Shaping a nanobody against a bacterial DUF503 protein

The starting design is a 122-residue nanobody set against a largely helical face of a bacterial DUF503 domain-containing protein. All structures and binding outcomes here are computed, and none is measured.

Target sequence: MGSSVFEVGDARLSDWTSRRRAATPPETKAVHVGTLEVGLAVHAAQSLKDRRRSVESLKRRIRNTFNAAVADLDDDPVPGRARIGVSCVSNDPRRLDAQMRAILEFIERVHLDLEVTDDAIEIIHL

Starting design: QVQLQESGGGLVQAGGSLRLSCAVSGSIFSVKVMGWYRQAPGKQREFVASIDRGGDTLYRDSVKGRFTISRDNAKNTVYLQMNSLKPEDTAVYYCNALVLDADDPSFPSDYWGQGTQVTVSS

Predicted complex (target, then binder):
């Protein structure tokens, strides 16, 4: 079943209705995911090793400072640029947006041999 | 409330040394990152050095090899040992801490000291 409980058909009664059927949906806190995608220029990088050192240092510092997951988004990395993704979860989308912006400010404020070239923040309601 | 208390600034001749200190106090769950920034007249505030809770350090390129940041986690105190000082190091130095407050340990907040003047004469 590829959609939420509210796009239903008869074939889903036995595997869904025993767990989720209710006359009124229960009051629950929504799950929100914040994502931050950041493009980076890697100054003075002459090799993929230089790039990896700088990017891995940034990723480690984000993980150690914030409750966040961090990944290198490049499939085919080149020296001189990188792209990373950051995600957090929360039940409060406004605080989550503020947190994603705080992470971006942290990246911009802590001088590394990396420069932010572009960014995108998205809050996803699940 | 979280408070930062700085000390150690002053006037020194080129080639000299100073040691800055900054203690973080108040209602603290943990201090994630501590660091130093500086601002010279007519310039933007710039990063100098930082140290995270695990002891990992970062330095601005122009201070590498001359400045050493360290922290005492038991005292929530950060130190900046500044050696081989140059007139270009003249600035107000600001302590910064990224702190998980006891009331909201999920979202760290920034705190700043009031700054301490460092003047390096030629």

Numbering runs sequentially along each chain, without an antibody scheme. The binder's K32 and V33 in CDR1 and L98 in CDR3 gather around target T65, while its framework Y37 and F47 meet target R109 to H111. Binder D56, D104 and D110 form salt bridges with target R60, R95 and R109, respectively. Each mutant is made from the working design, the best so far.

Binder V33 rests on target T65, while D103 and S109 in CDR3 have no steady partner. What verdict would you give V33N/D103S/S109D for binding the target? Unfavourable; predicted binding goes down sharply. The mutant cannot be placed reliably. A polar amide may suit position 33 poorly, though the mutations are not separated.

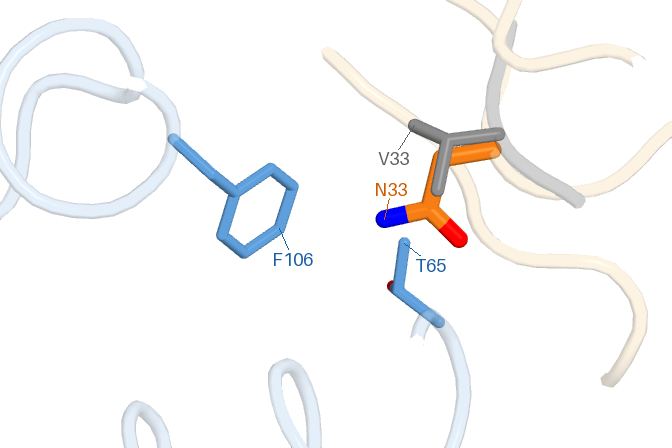
V33N overlaid on the earlier pose by target T65 and F106, with the old side chain gray, the new one orange and target residues blue. Here and below, any dashes link polar atoms that lie close in one sampled model; the discussion ignores those that don't recur across predictions.

In CDR2, D52 only grazes target R61 and N64. True or false: D52N strengthens binding? False; modelled binding gets far weaker, with no dependable pose. Asparagine keeps the shape but drops the charge, suggesting that an acid near target R61 matters despite so little contact.

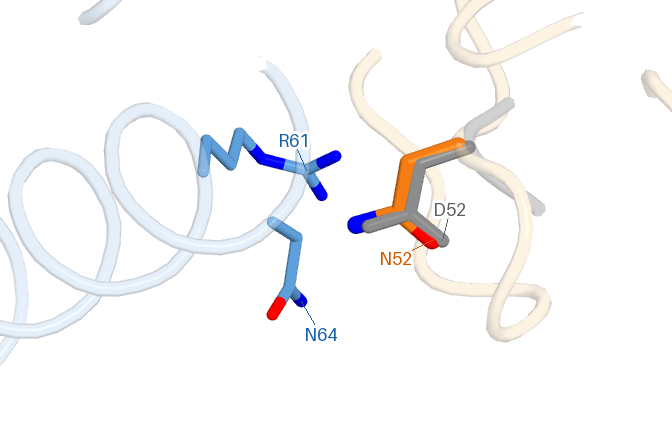
D52N overlaid on the earlier pose by target R61 and N64.

Binder D56 pairs with target R60 and makes a backbone hydrogen bond to R61; binder L98 lies against target T65 and F106. Is binding diminished in the D56Q/L98I mutant? Yes, it is predicted to be greatly diminished. The pose becomes uncertain, perhaps through the lost charge or isoleucine's different branching.

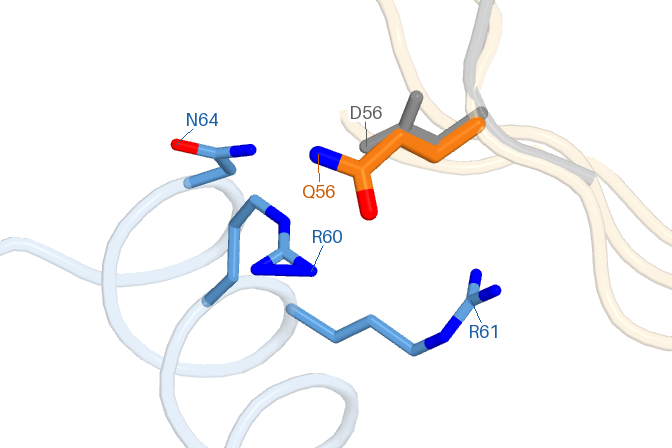
D56Q beside target R60, R61 and N64.

Binder D56, D104 and D110 pair with target R60, R95 and R109. How would you characterise the outcome of D56E/D104N/D110A? Severely impaired binding is predicted, and no clear placement emerges. Removing two acids and lengthening another probably spoils the match to these arginines.

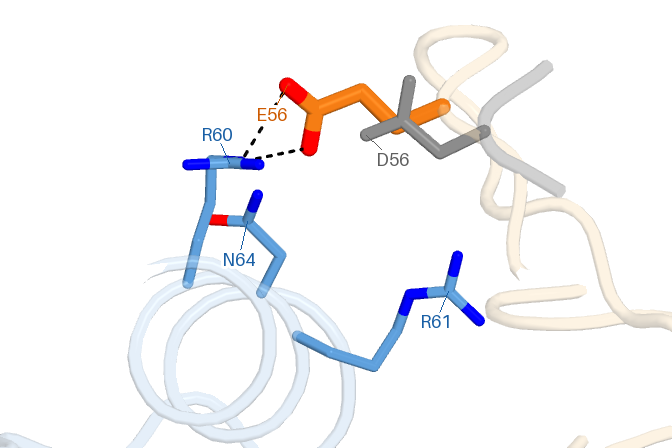
D56E beside target R60, R61 and N64.

Binder D52 skims target R61 and N64, and N96 in CDR3 brushes target R109. Verdict on D52L/N96S? Strongly detrimental to computed binding. The complex is left ill defined, which again fits a need for charge at 52, although N96S may contribute.

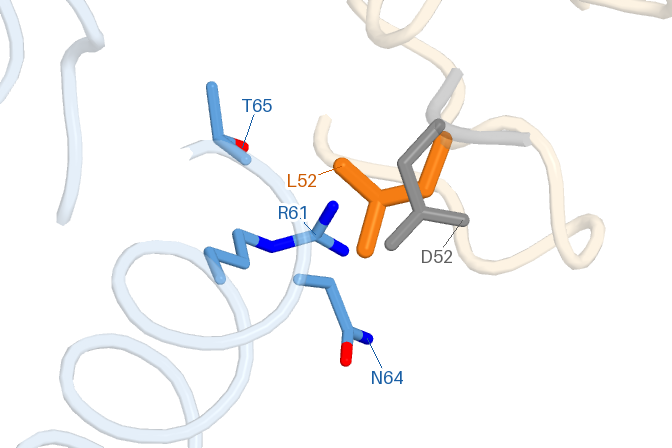
D52L overlaid on the earlier pose by target R61, N64 and T65.

What verdict would you give D52Y alone, replacing that same aspartate at the edge of target R61 and N64? Unfavourable; expected binding falls steeply, with no trustworthy pose. Amide, aliphatic and aromatic replacements all lack the negative charge, making its loss the simplest explanation.

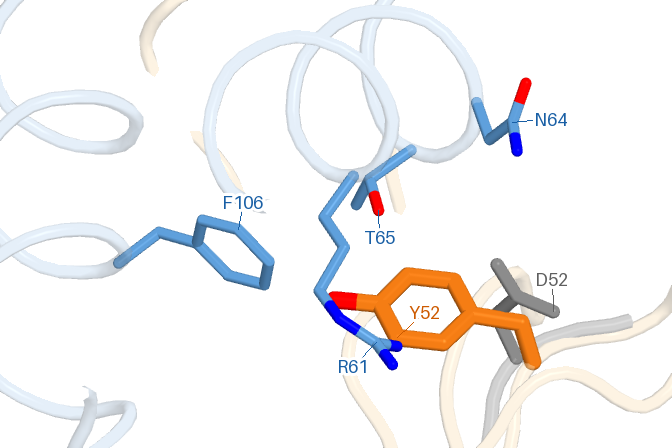
D52Y overlaid on the earlier pose by target R61, N64, T65 and F106.

Binder L98 contacts target T65 and F106, and binder D110 pairs with target R109. True or false: L98F/D110R strengthens binding? False; predicted binding is essentially unchanged, and neither mutation is kept. F98 adds target F66 to its contacts, while R110 loses the salt bridge and merely brushes target E105, F106 and R109. Better packing may offset the lost pairing.

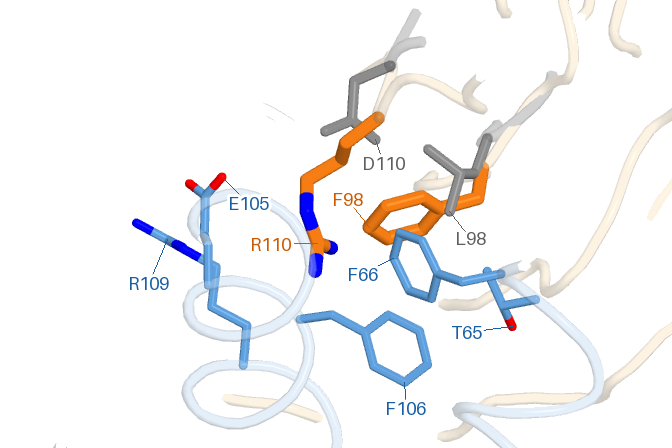
L98F/D110R among target T65, F66, E105, F106 and R109.

In CDR2, S50 has no lasting contact and L58 leans on target L112. Is binding diminished in the S50G/L58Y mutant? Yes, heavily diminished in the prediction, which gives no convincing arrangement. Tyrosine may be too bulky here, or glycine may loosen the binder's strand.

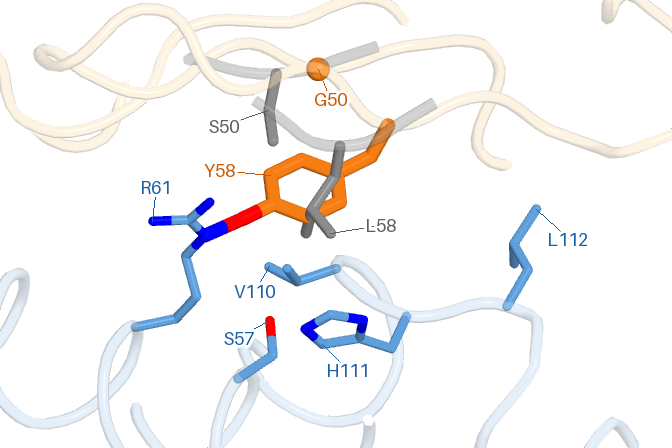
S50G/L58Y near target R61, V110, H111 and L112.

In CDR3, A102 has no regular partner and D110 pairs with target R109. How would you characterise A102E/D110E? Modelled binding is about unchanged, so the starting design stays. E102 remains free, and E110 keeps the bridge but lies near the like charge of target E105. Binder D52 gains packing and a salt bridge with target R61, so gains and costs may cancel.

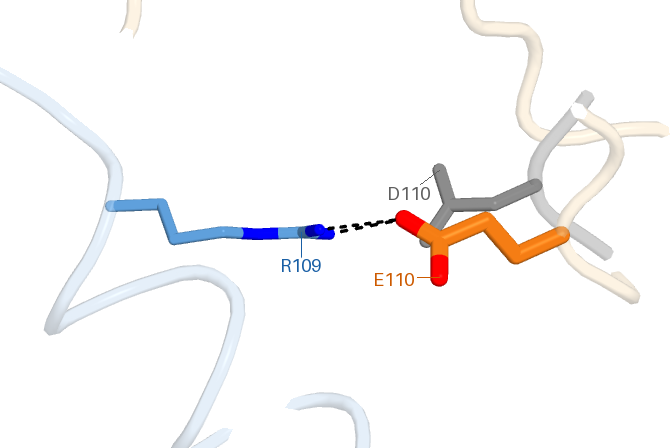
D110E beside target R109.

Binder V33 touches target T65, while binder D103 has no steady contact. Verdict on V33F/D103G? Beneficial for predicted binding, and this becomes the working design. F33 spans target T65, F106 and V110, whereas G103 stays unengaged. The ring probably helps by covering this hydrophobic patch, though a contribution from glycine cannot be excluded.

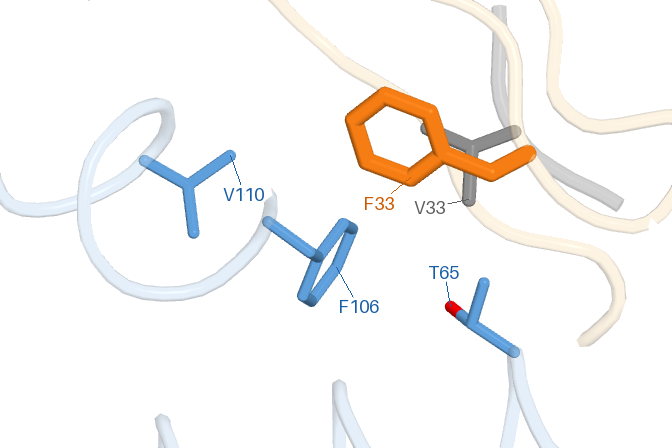
V33F beside target T65, F106 and V110.

In CDR2, T57 makes a backbone hydrogen bond to target R61, and Y59 has no settled partner. What verdict would you give T57Y/Y59I? Unfavourable; computed binding goes down. Y57 keeps the bond, I59 stays free, and binder D56 gains packing against target R60. These contacts do not explain the decline.

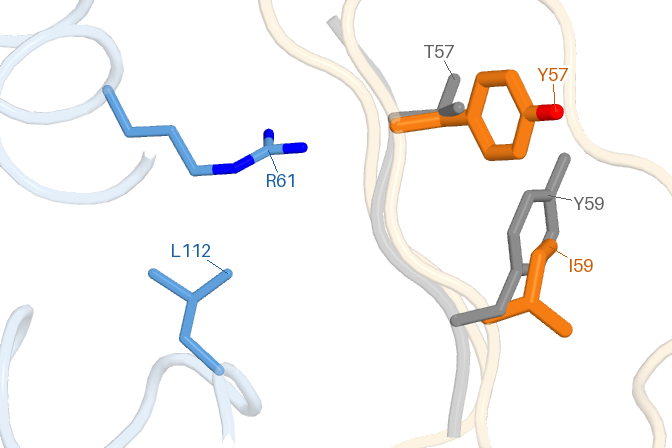
T57Y/Y59I near target R61 and L112.

Binder F33 covers target T65, F106 and V110, binder Y59 is free, and F107 in CDR3 nestles among target S90, R95, L96 and Q99. True or false: F33Y/Y59S/F107M strengthens binding? False; predicted binding gets much weaker, and the placement is unreliable. Burying a hydroxyl at 33 or losing the flat ring at 107 could each be costly.

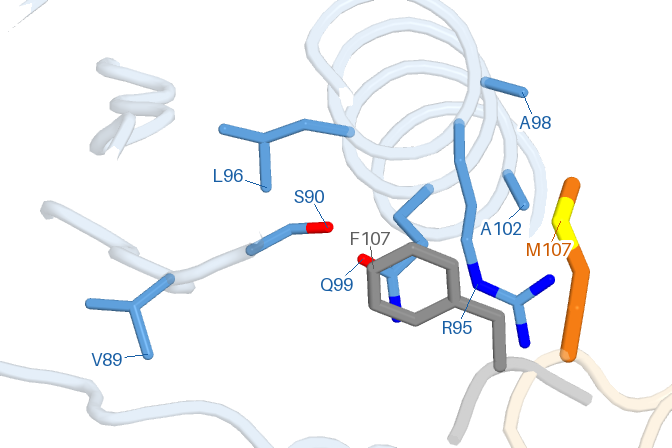
F107M among target S90, R95, L96 and Q99.

Binder D56 now bridges to target R60 and R61, and binder T57 has its backbone bond to R61. Is binding diminished in the D56P/T57I mutant? Yes, modelled binding is far lower, with no well-defined pose. Proline removes the acid and constrains the backbone, making it the likelier cause.

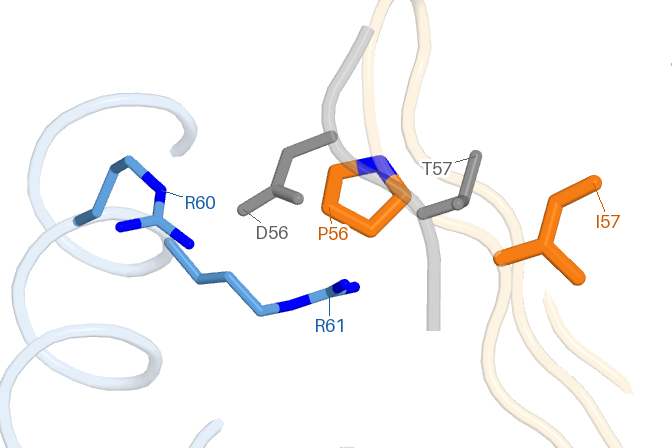
D56P/T57I beside target R60 and R61.

Binder L98 sits against target T65 and F106, while S106 in CDR3 has no consistent contact. How would you characterise L98F/S106Q? Improved binding is predicted, and both mutations are carried forward. F98 again adds target F66, and Q106 lightly meets target V89, S90 and R95, although binder Y37 loses its hydrogen bond to target R109. Aromatic packing plausibly pays off now that binder D110 is retained.

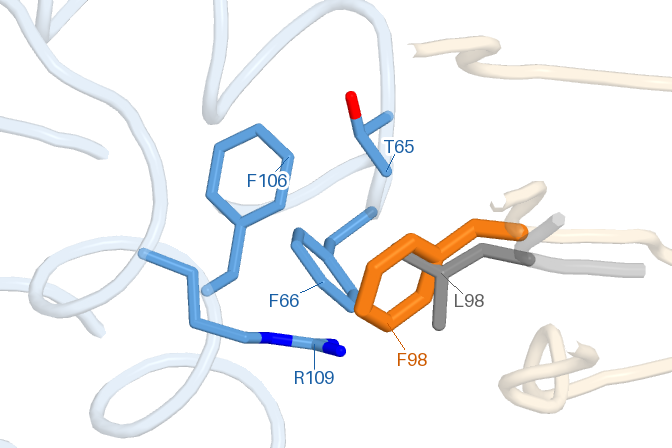
L98F among target T65, F66, F106 and R109.

Binder K32 rests on target T65, G54 in CDR2 just reaches target N64, and binder L58 contacts target L112. Verdict on K32L/G54N/L58D? Detrimental to expected binding. L32 keeps its contact, N54 and binder R53 hydrogen-bond to target N64, and D58 bridges to target R61. Binder F47 shifts from target H111 to L112. The new polar bonds may not repay the cost of shedding water and losing leucine's packing.

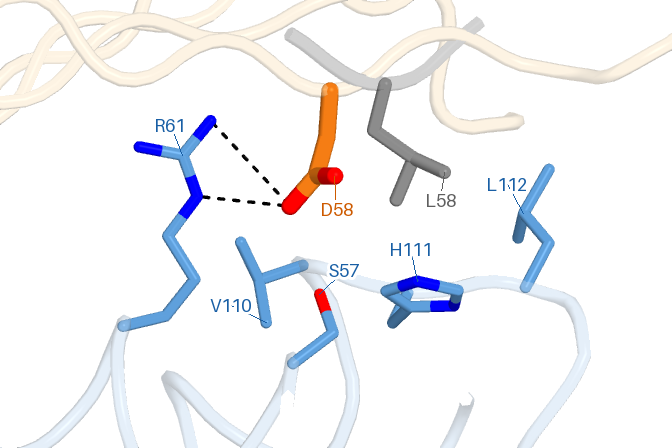
L58D near target R61, V110, H111 and L112.

Binder F107 lies against target R95, L96 and Q99, and binder D110 pairs with target R109 close to the acidic E105. What verdict would you give F107N/D110N? Unfavourable; predicted binding goes down. N107 retains only target Q99, and N110 trades the salt bridge for a hydrogen bond to target E105. Relieving the repulsion apparently cannot make up for the lost ring and bridge.

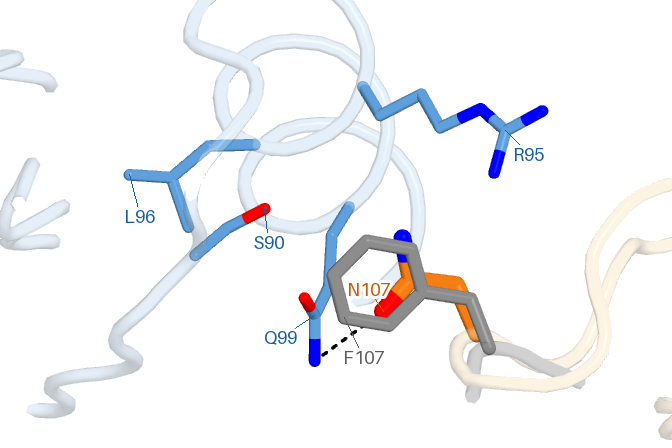
F107N among target S90, R95, L96 and Q99.

Binder T57 still has its backbone hydrogen bond to target R61. True or false: T57I alone strengthens binding? True, computed binding improves, and the mutation joins the working design. The bond persists and binder D56 gains packing against target R60, but T57Y/Y59I shows both features too, so contacts do not explain the gain. The result does point to proline as the trouble in D56P/T57I.

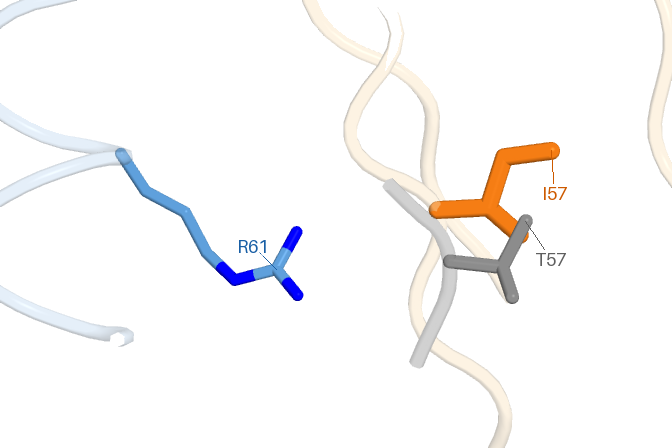
T57I beside target R61.

In CDR2, R53 grazes target N64, while D101 and S109 in CDR3 lack steady partners. Is binding diminished in the R53S/D101T/S109D mutant? No; predicted binding is enhanced, and all three are kept. S53 hydrogen-bonds to the backbone of target N64, D109 bridges to target R95, and T101 stays free. Binder F107 adds contact with target C88 and a backbone hydrogen bond to R95. Dropping an arginine near a basic surface and placing an acid by target R95 may both help.

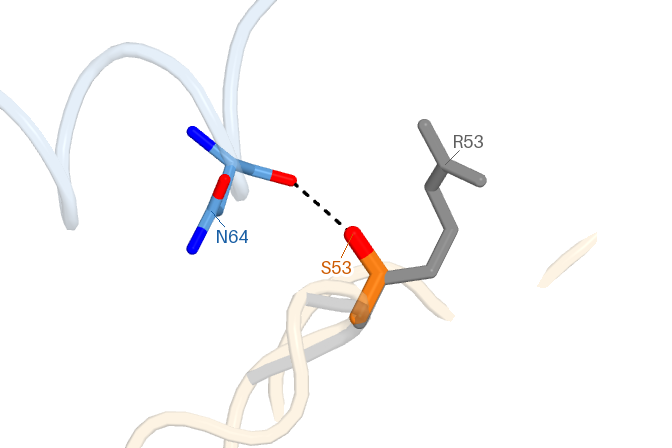
R53S beside target N64.

This mutant is the best overall, carrying V33F/R53S/T57I/L98F/D101T/D103G/S106Q/S109D. It is predicted to bind far better than the start, with a confidently modelled interface.

Final design: QVQLQESGGGLVQAGGSLRLSCAVSGSIFSVKFMGWYRQAPGKQREFVASIDSGGDILYRDSVKGRFTISRDNAKNTVYLQMNSLKPEDTAVYYCNAFVLTAGDPQFPDDYWGQGTQVTVSS

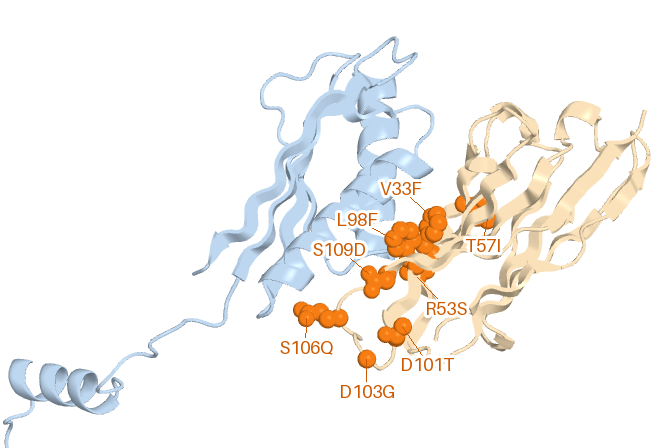
The whole final complex, with the target pale blue, the binder pale orange and side chains that differ from the start as orange spheres.

For this target, the predictions favour aromatic packing surrounded by acids. Binder F33 and F98 cover the patch formed by target T65, F66, F106 and V110, and binder F107 fits beside target R95, L96 and Q99. Acids are favoured at binder 56 for target R60, at 104 and 109 for target R95, and at 110 for target R109, where glutamate also seems tolerated. Serine appears to suit binder 53, next to target N64. Most of these preferences come from combined mutations; only aspartate at 52 and isoleucine at 57 rest on single changes.

The predictions argue against neutralising binder D52 or disturbing D56 and, more tentatively, against polar groups at 33, replacing leucine at 58 or giving up the ring at 107. They do not favour trading hydrophobic packing for extra polar bonds.